Side-chain substitutions in a minibinder against a MazF family protein

The target was a bacterial MazF family transcriptional regulator: MGTPAAGSVVLVPFPFSDLSQSKRRPAVVLAEAGRGDWILCQITSKAYADSRAVLLTDDDFECGSLRIESHARPAKLFTAHEGLFISEPGVLTAASLKRIRDTVVTVIQGKP

The starting minibinder was: GAHSADEDDEEDAEDYGAYNGNGDGKMSLKEMRKMLKSNLREVRKLKRLAKKNDSPELTRLYLIMKSNYLSFLKAYRKYKRAQ

Computed backbone of the complex, before any changes:
């Protein structure tokens, strides 16, 4: 895996509410947090009732793919050290990254 | 109930199974603690910055990141007890 950058989609270890099925999950890298830490936004395969979820299909990838229709969850932000990144399924286009970042900003600003 | 997002996290793992391989996709306790440490560090930093700058946006970001951290901590504690 190359050097992480904003727009990279990475697999990270991520816990579940039922840890018997603990698995690696995709997330999009949004920003540096310093010292090898990165701010990430969770990606999910479920069109769960979240009006701000950002749809991701193969057309949103500059390189690679998640192989299934996916959604970035702009309120599910977390930090992970790059040493925990397992692989990089793909990289989003600049336009798709911008769309996700803009939605995160609206969440942070408390806008509808 | 509060909301049902947590149940969908389990179904996500099934859909991304191709990336987990045979039987070794589990997050170790050491990896869980490392991720918890990184998240707590960022939450503490955001709390300080939000207070220092008297910023509603930083306060909201802090609360979002804290909420996600607490969910992870709760899941970790349940998992650790079951071991």

All structures and binding effects described here were predicted by computation, not measured in experiments.

The first mutant was E11M/K34R/N39I. In the starting design, E11 formed a salt bridge with target K46, K34 lay against target H81 and L84, and N39 hydrogen-bonded to the backbone of target T79. This mutant was expected to bind far more weakly than the start, which remained the current lead. It could not be placed reliably on the target. One possible cause was that isoleucine cannot make asparagine's side-chain hydrogen bond.

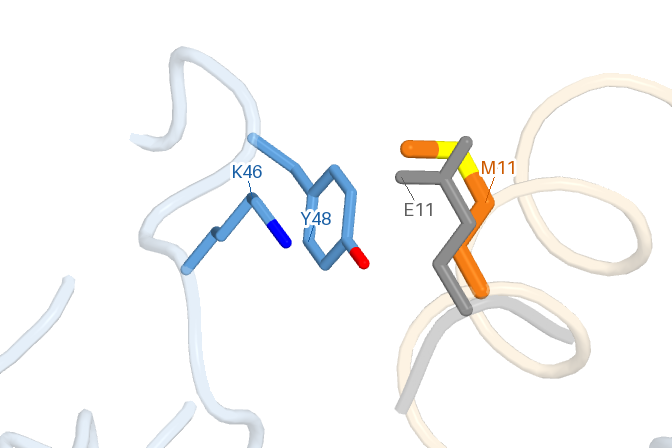
E11M is shown near target K46 and Y48, with the old side chain gray, the new one orange and target residues blue. In every panel, a dashed line is a polar contact in that particular model; the text follows the consensus of the predictions, so the two can differ.

In A5Q/F72H/A75Y, the original A5 had no stable contact, F72 rested on target P15, and A75 grazed target P15, F16 and L19. The prediction classed this mutant as affinity-reducing, and it was dropped. Q5 hydrogen-bonded to target K76, H72 met target F16, and Y75 reached target P15, S17 and D18. These gains may not have offset placing a more polar ring on a hydrophobic patch.

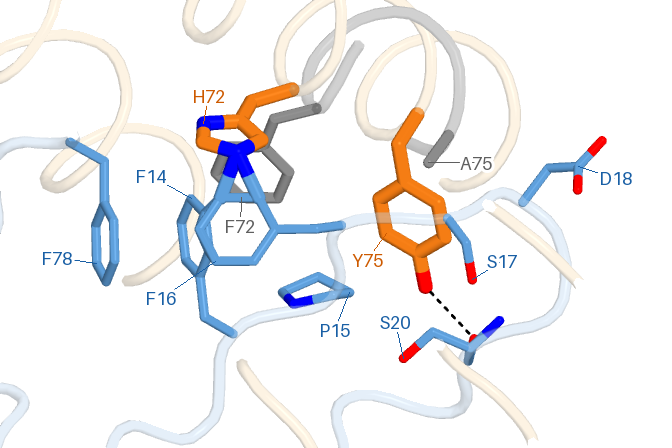
A75Y and F72H are shown with target F14, P15, F16, S17, D18 and F78.

E31D/M35W/E42R altered the second helix, where E31 touched target L84, M35 touched target P13 and L84, and E42 brushed target A33, I39 and T79. Versus the current lead, it was predicted to bind worse and was set aside. D31 kept its contact, R42 met target A33 and T79, and W35 spread across target V12, F14, F78, A80 and L84. Tryptophan was perhaps too bulky to sit comfortably there.

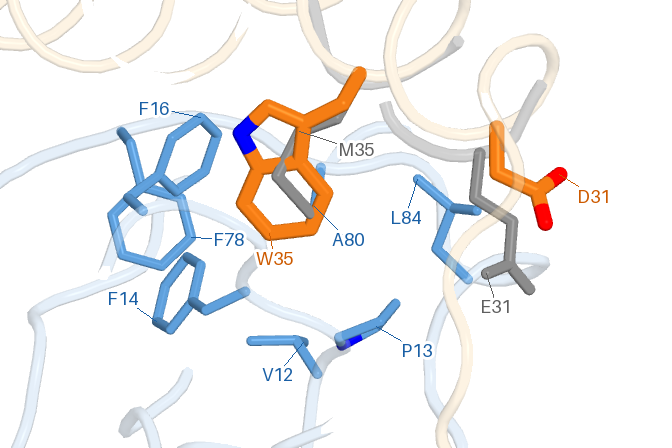
M35W and E31D are shown with target V12, P13, F14, F78, A80 and L84.

E10R/M35L replaced the same methionine along with E10, which hydrogen-bonded to target S17 and the backbone of target D18 but sat near that aspartate's negative charge. Predicted binding was improved, and this mutant became the current lead. L35 nestled against target P15, A80 and L84, while R10 made no lasting contact. Relief of charge repulsion, a better hydrophobic fit, or both could have explained the gain.

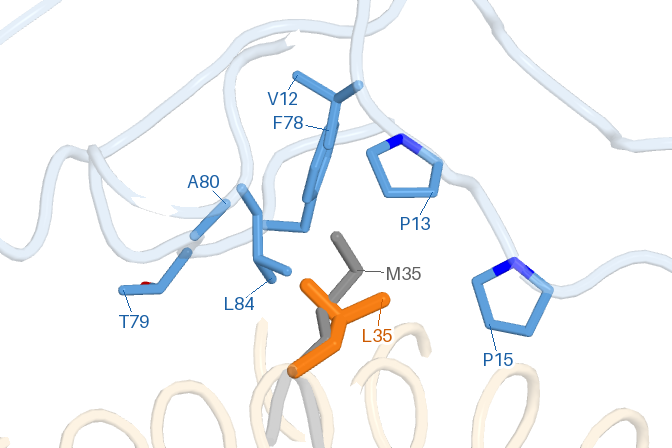
M35L is shown with target P13, P15, F78, A80 and L84.

M27E/K34S changed loop residue M27, which covered target P13, F14 and P15, and K34, still beside target H81 and L84. Carrying this pair, the binder was about unchanged in modelled binding, so the current lead stayed. E27 lost the methionine's contacts and S34 kept only target L84. New contacts from binder S28 and M32 to target S22, and from binder E31 to target P13, may have compensated.

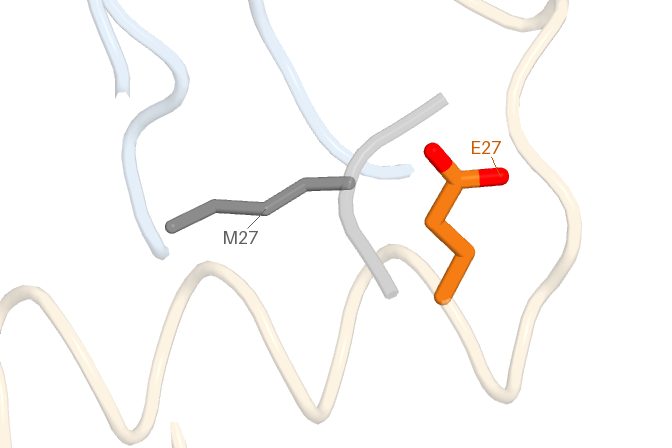
M27E is shown with the earlier binder superimposed on the new pose.

D9Y/M32V/N39L replaced D9, then against target F16, M32, against target L19, and N39, bonded to the backbone of target T79. The mutant was expected to show much weaker binding than the current lead and was discarded. No dependable complex emerged. Like isoleucine, leucine at position 39 had no polar group to offer the target backbone, although the other substitutions could also have contributed.

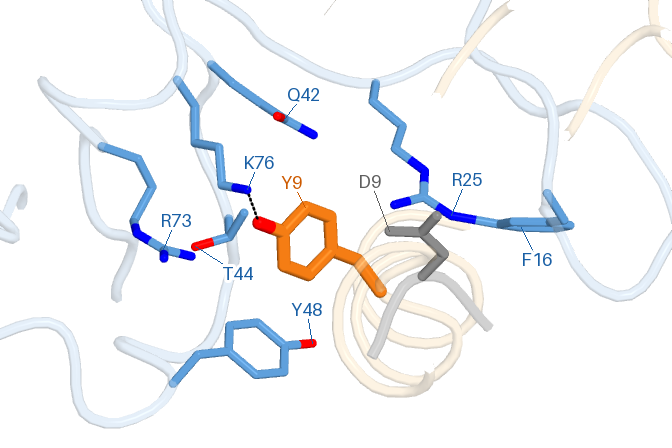
D9Y is shown with target F16, R25, Q42, R73 and K76.

In P56W/F72Y, P56 had no steady partner, whereas F72 sat among target F14, P15 and F78. The computed classification was affinity-reducing, and neither substitution was kept. W56 only skimmed target Q109, and Y72 retained the phenylalanine's neighbors. The contacts gave no clear explanation, though burying a hydroxyl among nonpolar groups may have been costly.

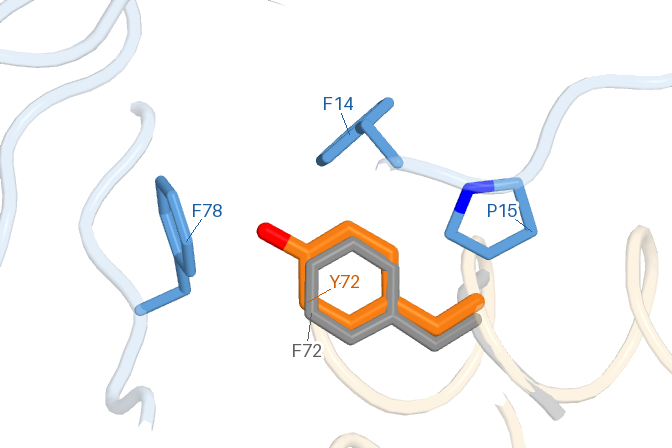
F72Y is shown with target F14, P15 and F78.

Next came D8E/D12A/K34V. D8 contacted target Y48, D12 formed a salt bridge with target R25 and touched target T44 and S45, and K34 met target H81 and L84. Versus the current lead, the mutant bound better in the prediction and took its place. E8 kept target Y48 and added salt bridges to target R73 and K76, while A12 and V34 retained target T44 and L84, respectively. Glutamate's longer reach plausibly outweighed the polar contacts lost with D12, but it was not tested alone.

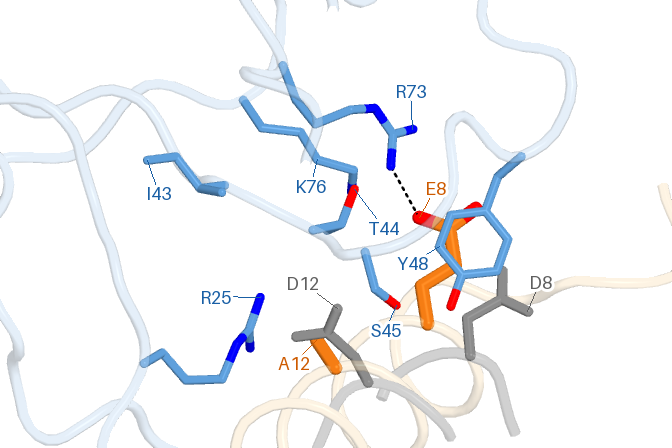
D12A and D8E are shown with target R25, T44, S45, Y48, R73 and K76.

E8W/A13Y/G25Y exchanged that glutamate, A13, which touched target F16 and K23, and G25, which grazed target S22 and K23. Modelled binding was roughly preserved, and the current lead was retained. W8 gave up the salt bridges but leaned on target K76 and made a backbone hydrogen bond to target R25. Y13 only brushed target Q21, while Y25 met target P13, S22 and R24. New packing may have balanced the lost charge pairing.

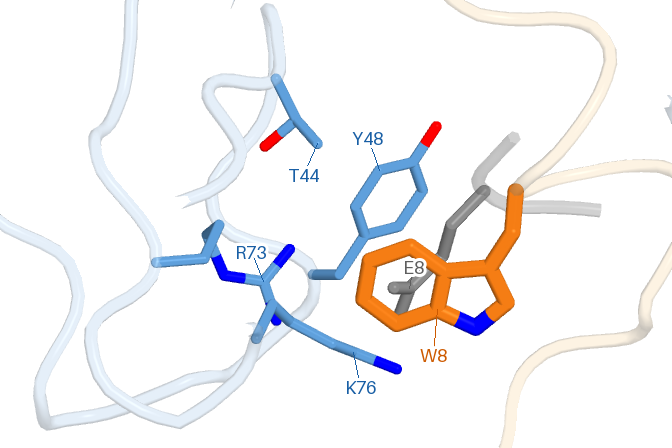
E8W is shown with target T44, Y48, R73 and K76.

In E11A/S67R/N68S, the original E11 engaged target K46 and Y48, S67 had no stable contact, and N68 lay on target F78. Carrying these substitutions, the binder was improved in predicted binding and became the current lead. S68 kept target F78 and hydrogen-bonded to the backbone of target L77, and binder M65 gained target T79. A11 and R67 merely grazed target Y48 and A75, respectively. The smaller serine may have let the third helix settle better, though its effect was not isolated.

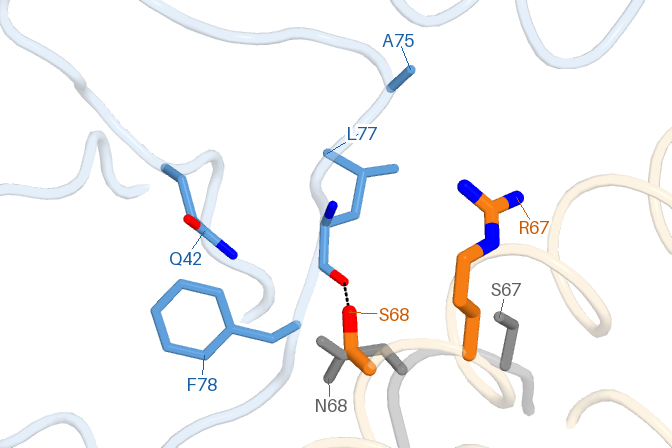
N68S and S67R are shown with target Q42, A75, L77 and F78.

N20D/K26R changed N20, hydrogen-bonded to the backbone of target R24, and K26, in light contact with target S22. It was expected to bind on par with the current lead and was not adopted. D20 lost the hydrogen bond, and R26 skimmed target L19, S20 and S22. Either that bond mattered little, or attraction between aspartate and the nearby arginine made up for it.

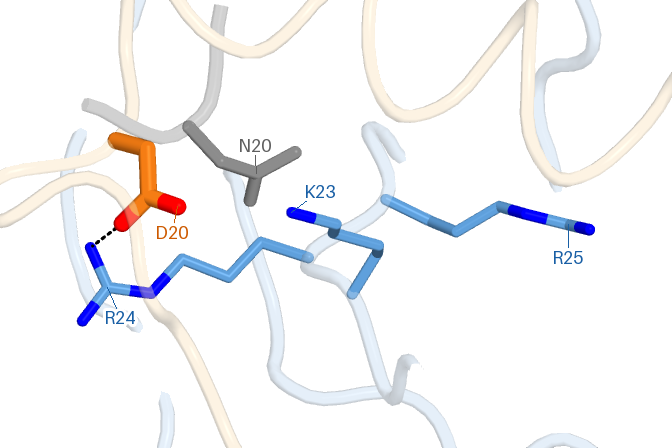
N20D is shown with target K23, R24 and R25.

L35E/N39E/R60I replaced L35, seated on target P15, A80 and L84, N39, bonded to target T79, and R60, which lay along target I108, Q109 and G110. The prediction classed it as strongly affinity-reducing, and it was rejected. Its position on the target was too uncertain to read contacts. Negative charges at a hydrophobic patch and a backbone contact were probably unfavorable, and losing R60 may have added to the cost.

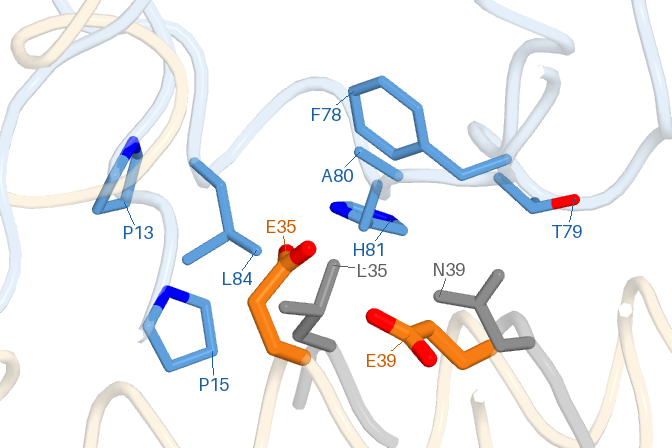
L35E and N39E are overlaid on the earlier design's pose, near target P15, T79, A80 and L84.

In D15T/Y19M/K78Y, D15 had hydrogen-bonded to target S45, Y19 had touched target R67, and K78 had touched target S17 and L19. Versus the current lead, the mutant was computed to bind about equally well and was not carried forward. T15 met target I68, M19 met target L66, R67 and P89, and Y78 kept target L19. Trading a polar contact for nonpolar ones apparently brought no net benefit.

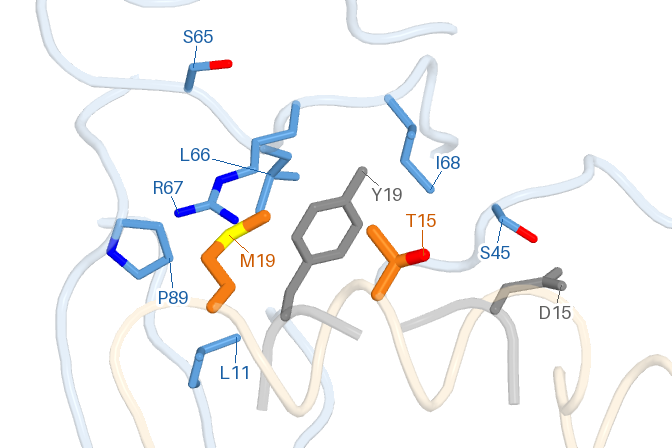
Y19M and D15T are shown with target S45, L66, R67, I68 and P89.

K26R/E42A altered K26, at the edge of target S22, and E42, which rested on target T79. Predicted binding was essentially preserved, leaving the current lead in place. R26 again made only glancing contacts, and A42 still reached target T79, suggesting that this contact did not need the carboxylate.

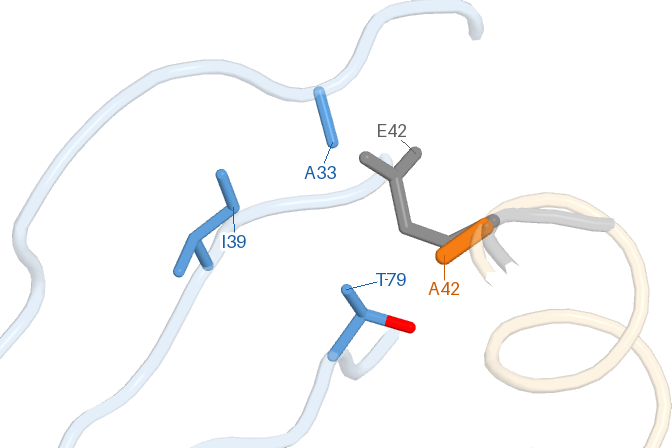
E42A is shown with target A33, I39 and T79.

A2L/K26R paired the same loop substitution with one at A2, which had no regular contact with the target. Carrying both, the binder was about unchanged in computed binding, and neither was kept. L2 found no partner and R26 only brushed target S22, so both probably lay too far out to matter.

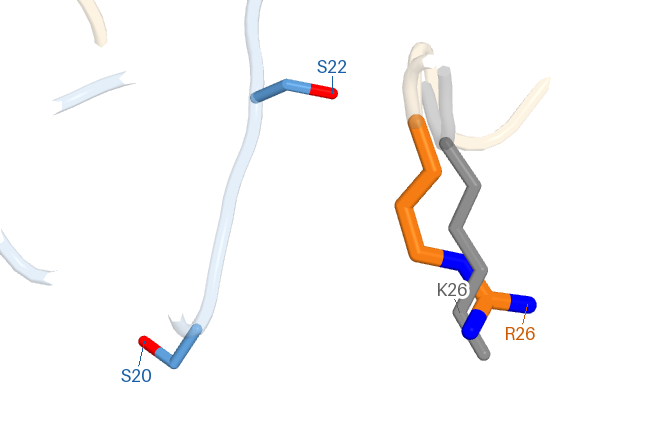
K26R is shown with target S20 and S22.

In G25P/E42Y/K45E, the backbone of G25 had hydrogen-bonded to target S22, E42 had touched target T79, and K45 had bonded to the backbone of target A33. Binding was expected to be on par with the current lead, which stayed. P25 and E45 lost their contacts, whereas Y42 covered target A33, I39 and T79. The broader ring may have offset the missing hydrogen bonds.

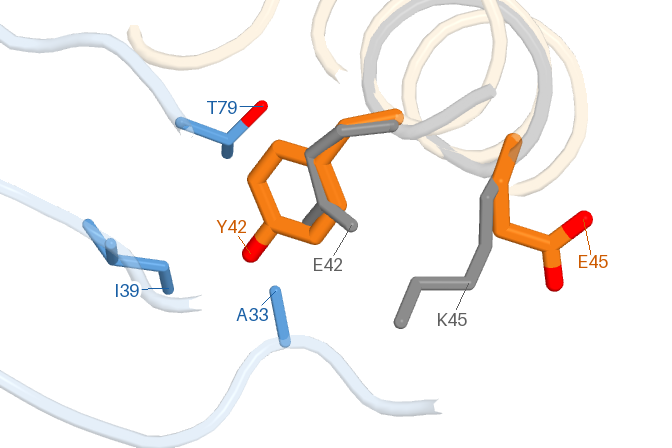
E42Y and K45E are shown with target A33, I39 and T79.

D9H/L35F/K74L changed D9, now in a salt bridge with target R25, L35, on target P15, A80 and L84, and K74, which had no stable contact. Versus the current lead, it was predicted to bind worse and was dropped. Neither H9 nor L74 engaged the target, while F35 added target F78 and binder V34 lost target L84. The missing salt bridge and crowding by the aromatic ring were both plausible causes.

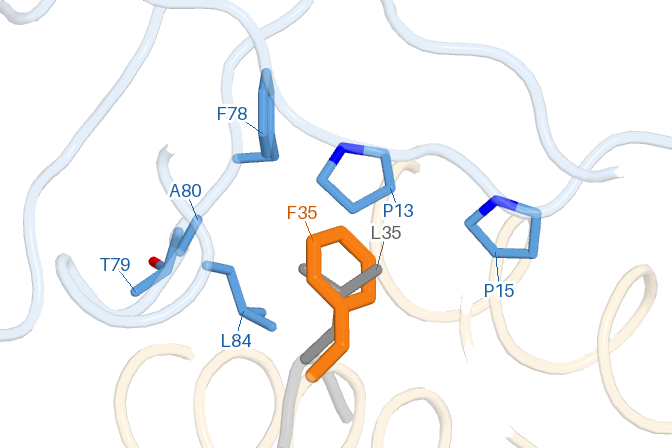
L35F is shown with target P13, P15, F78, A80 and L84.

The best design overall carried D8E/E10R/E11A/D12A/K34V/M35L/S67R/N68S. It had a confidently modelled interface and was predicted to bind far better than the start.

Its sequence was: GAHSADEEDRAAAEDYGAYNGNGDGKMSLKEMRVLLKSNLREVRKLKRLAKKNDSPELTRLYLIMKRSYLSFLKAYRKYKRAQ

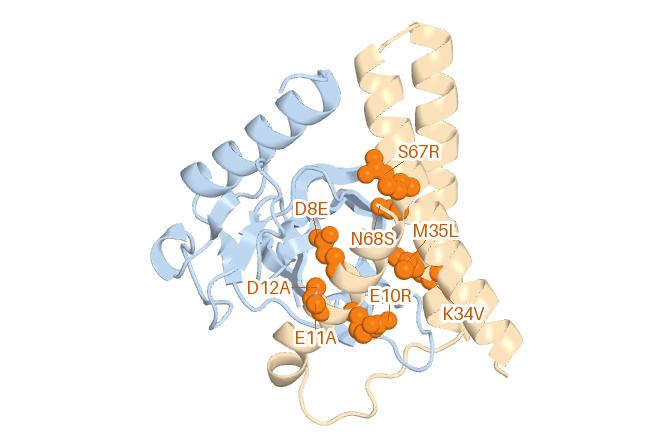
The whole final complex is shown with the target pale blue, the binder pale orange and side chains that differ from the start as orange spheres.

Because every mutant combined substitutions, the preferences of single positions remained inferences. On the target's hydrophobic surface of F14, P15, F78, A80 and L84, the predictions favored leucine at binder position 35 and phenylalanine at 72. Beside these, they favored small polar side chains able to bond to the target backbone: binder N39 to target T79, and binder S68 to target L77. In the first helix, they favored acids facing basic residues, with binder E8 toward target R73 and K76 and binder D9 toward target R25, although a mutant with tryptophan at 8 held level. They also favored a design without the acid at binder position 10, near target D18.

Binder positions 15, 19, 20, 25, 26, 27, 42 and 45 accepted the replacements tried with little predicted effect. The predictions argued against aromatic or acidic residues at 35, more polar rings at 72, rings in place of the aspartate at 9, and above all replacing binder N39, a change shared by every mutant with a large predicted loss.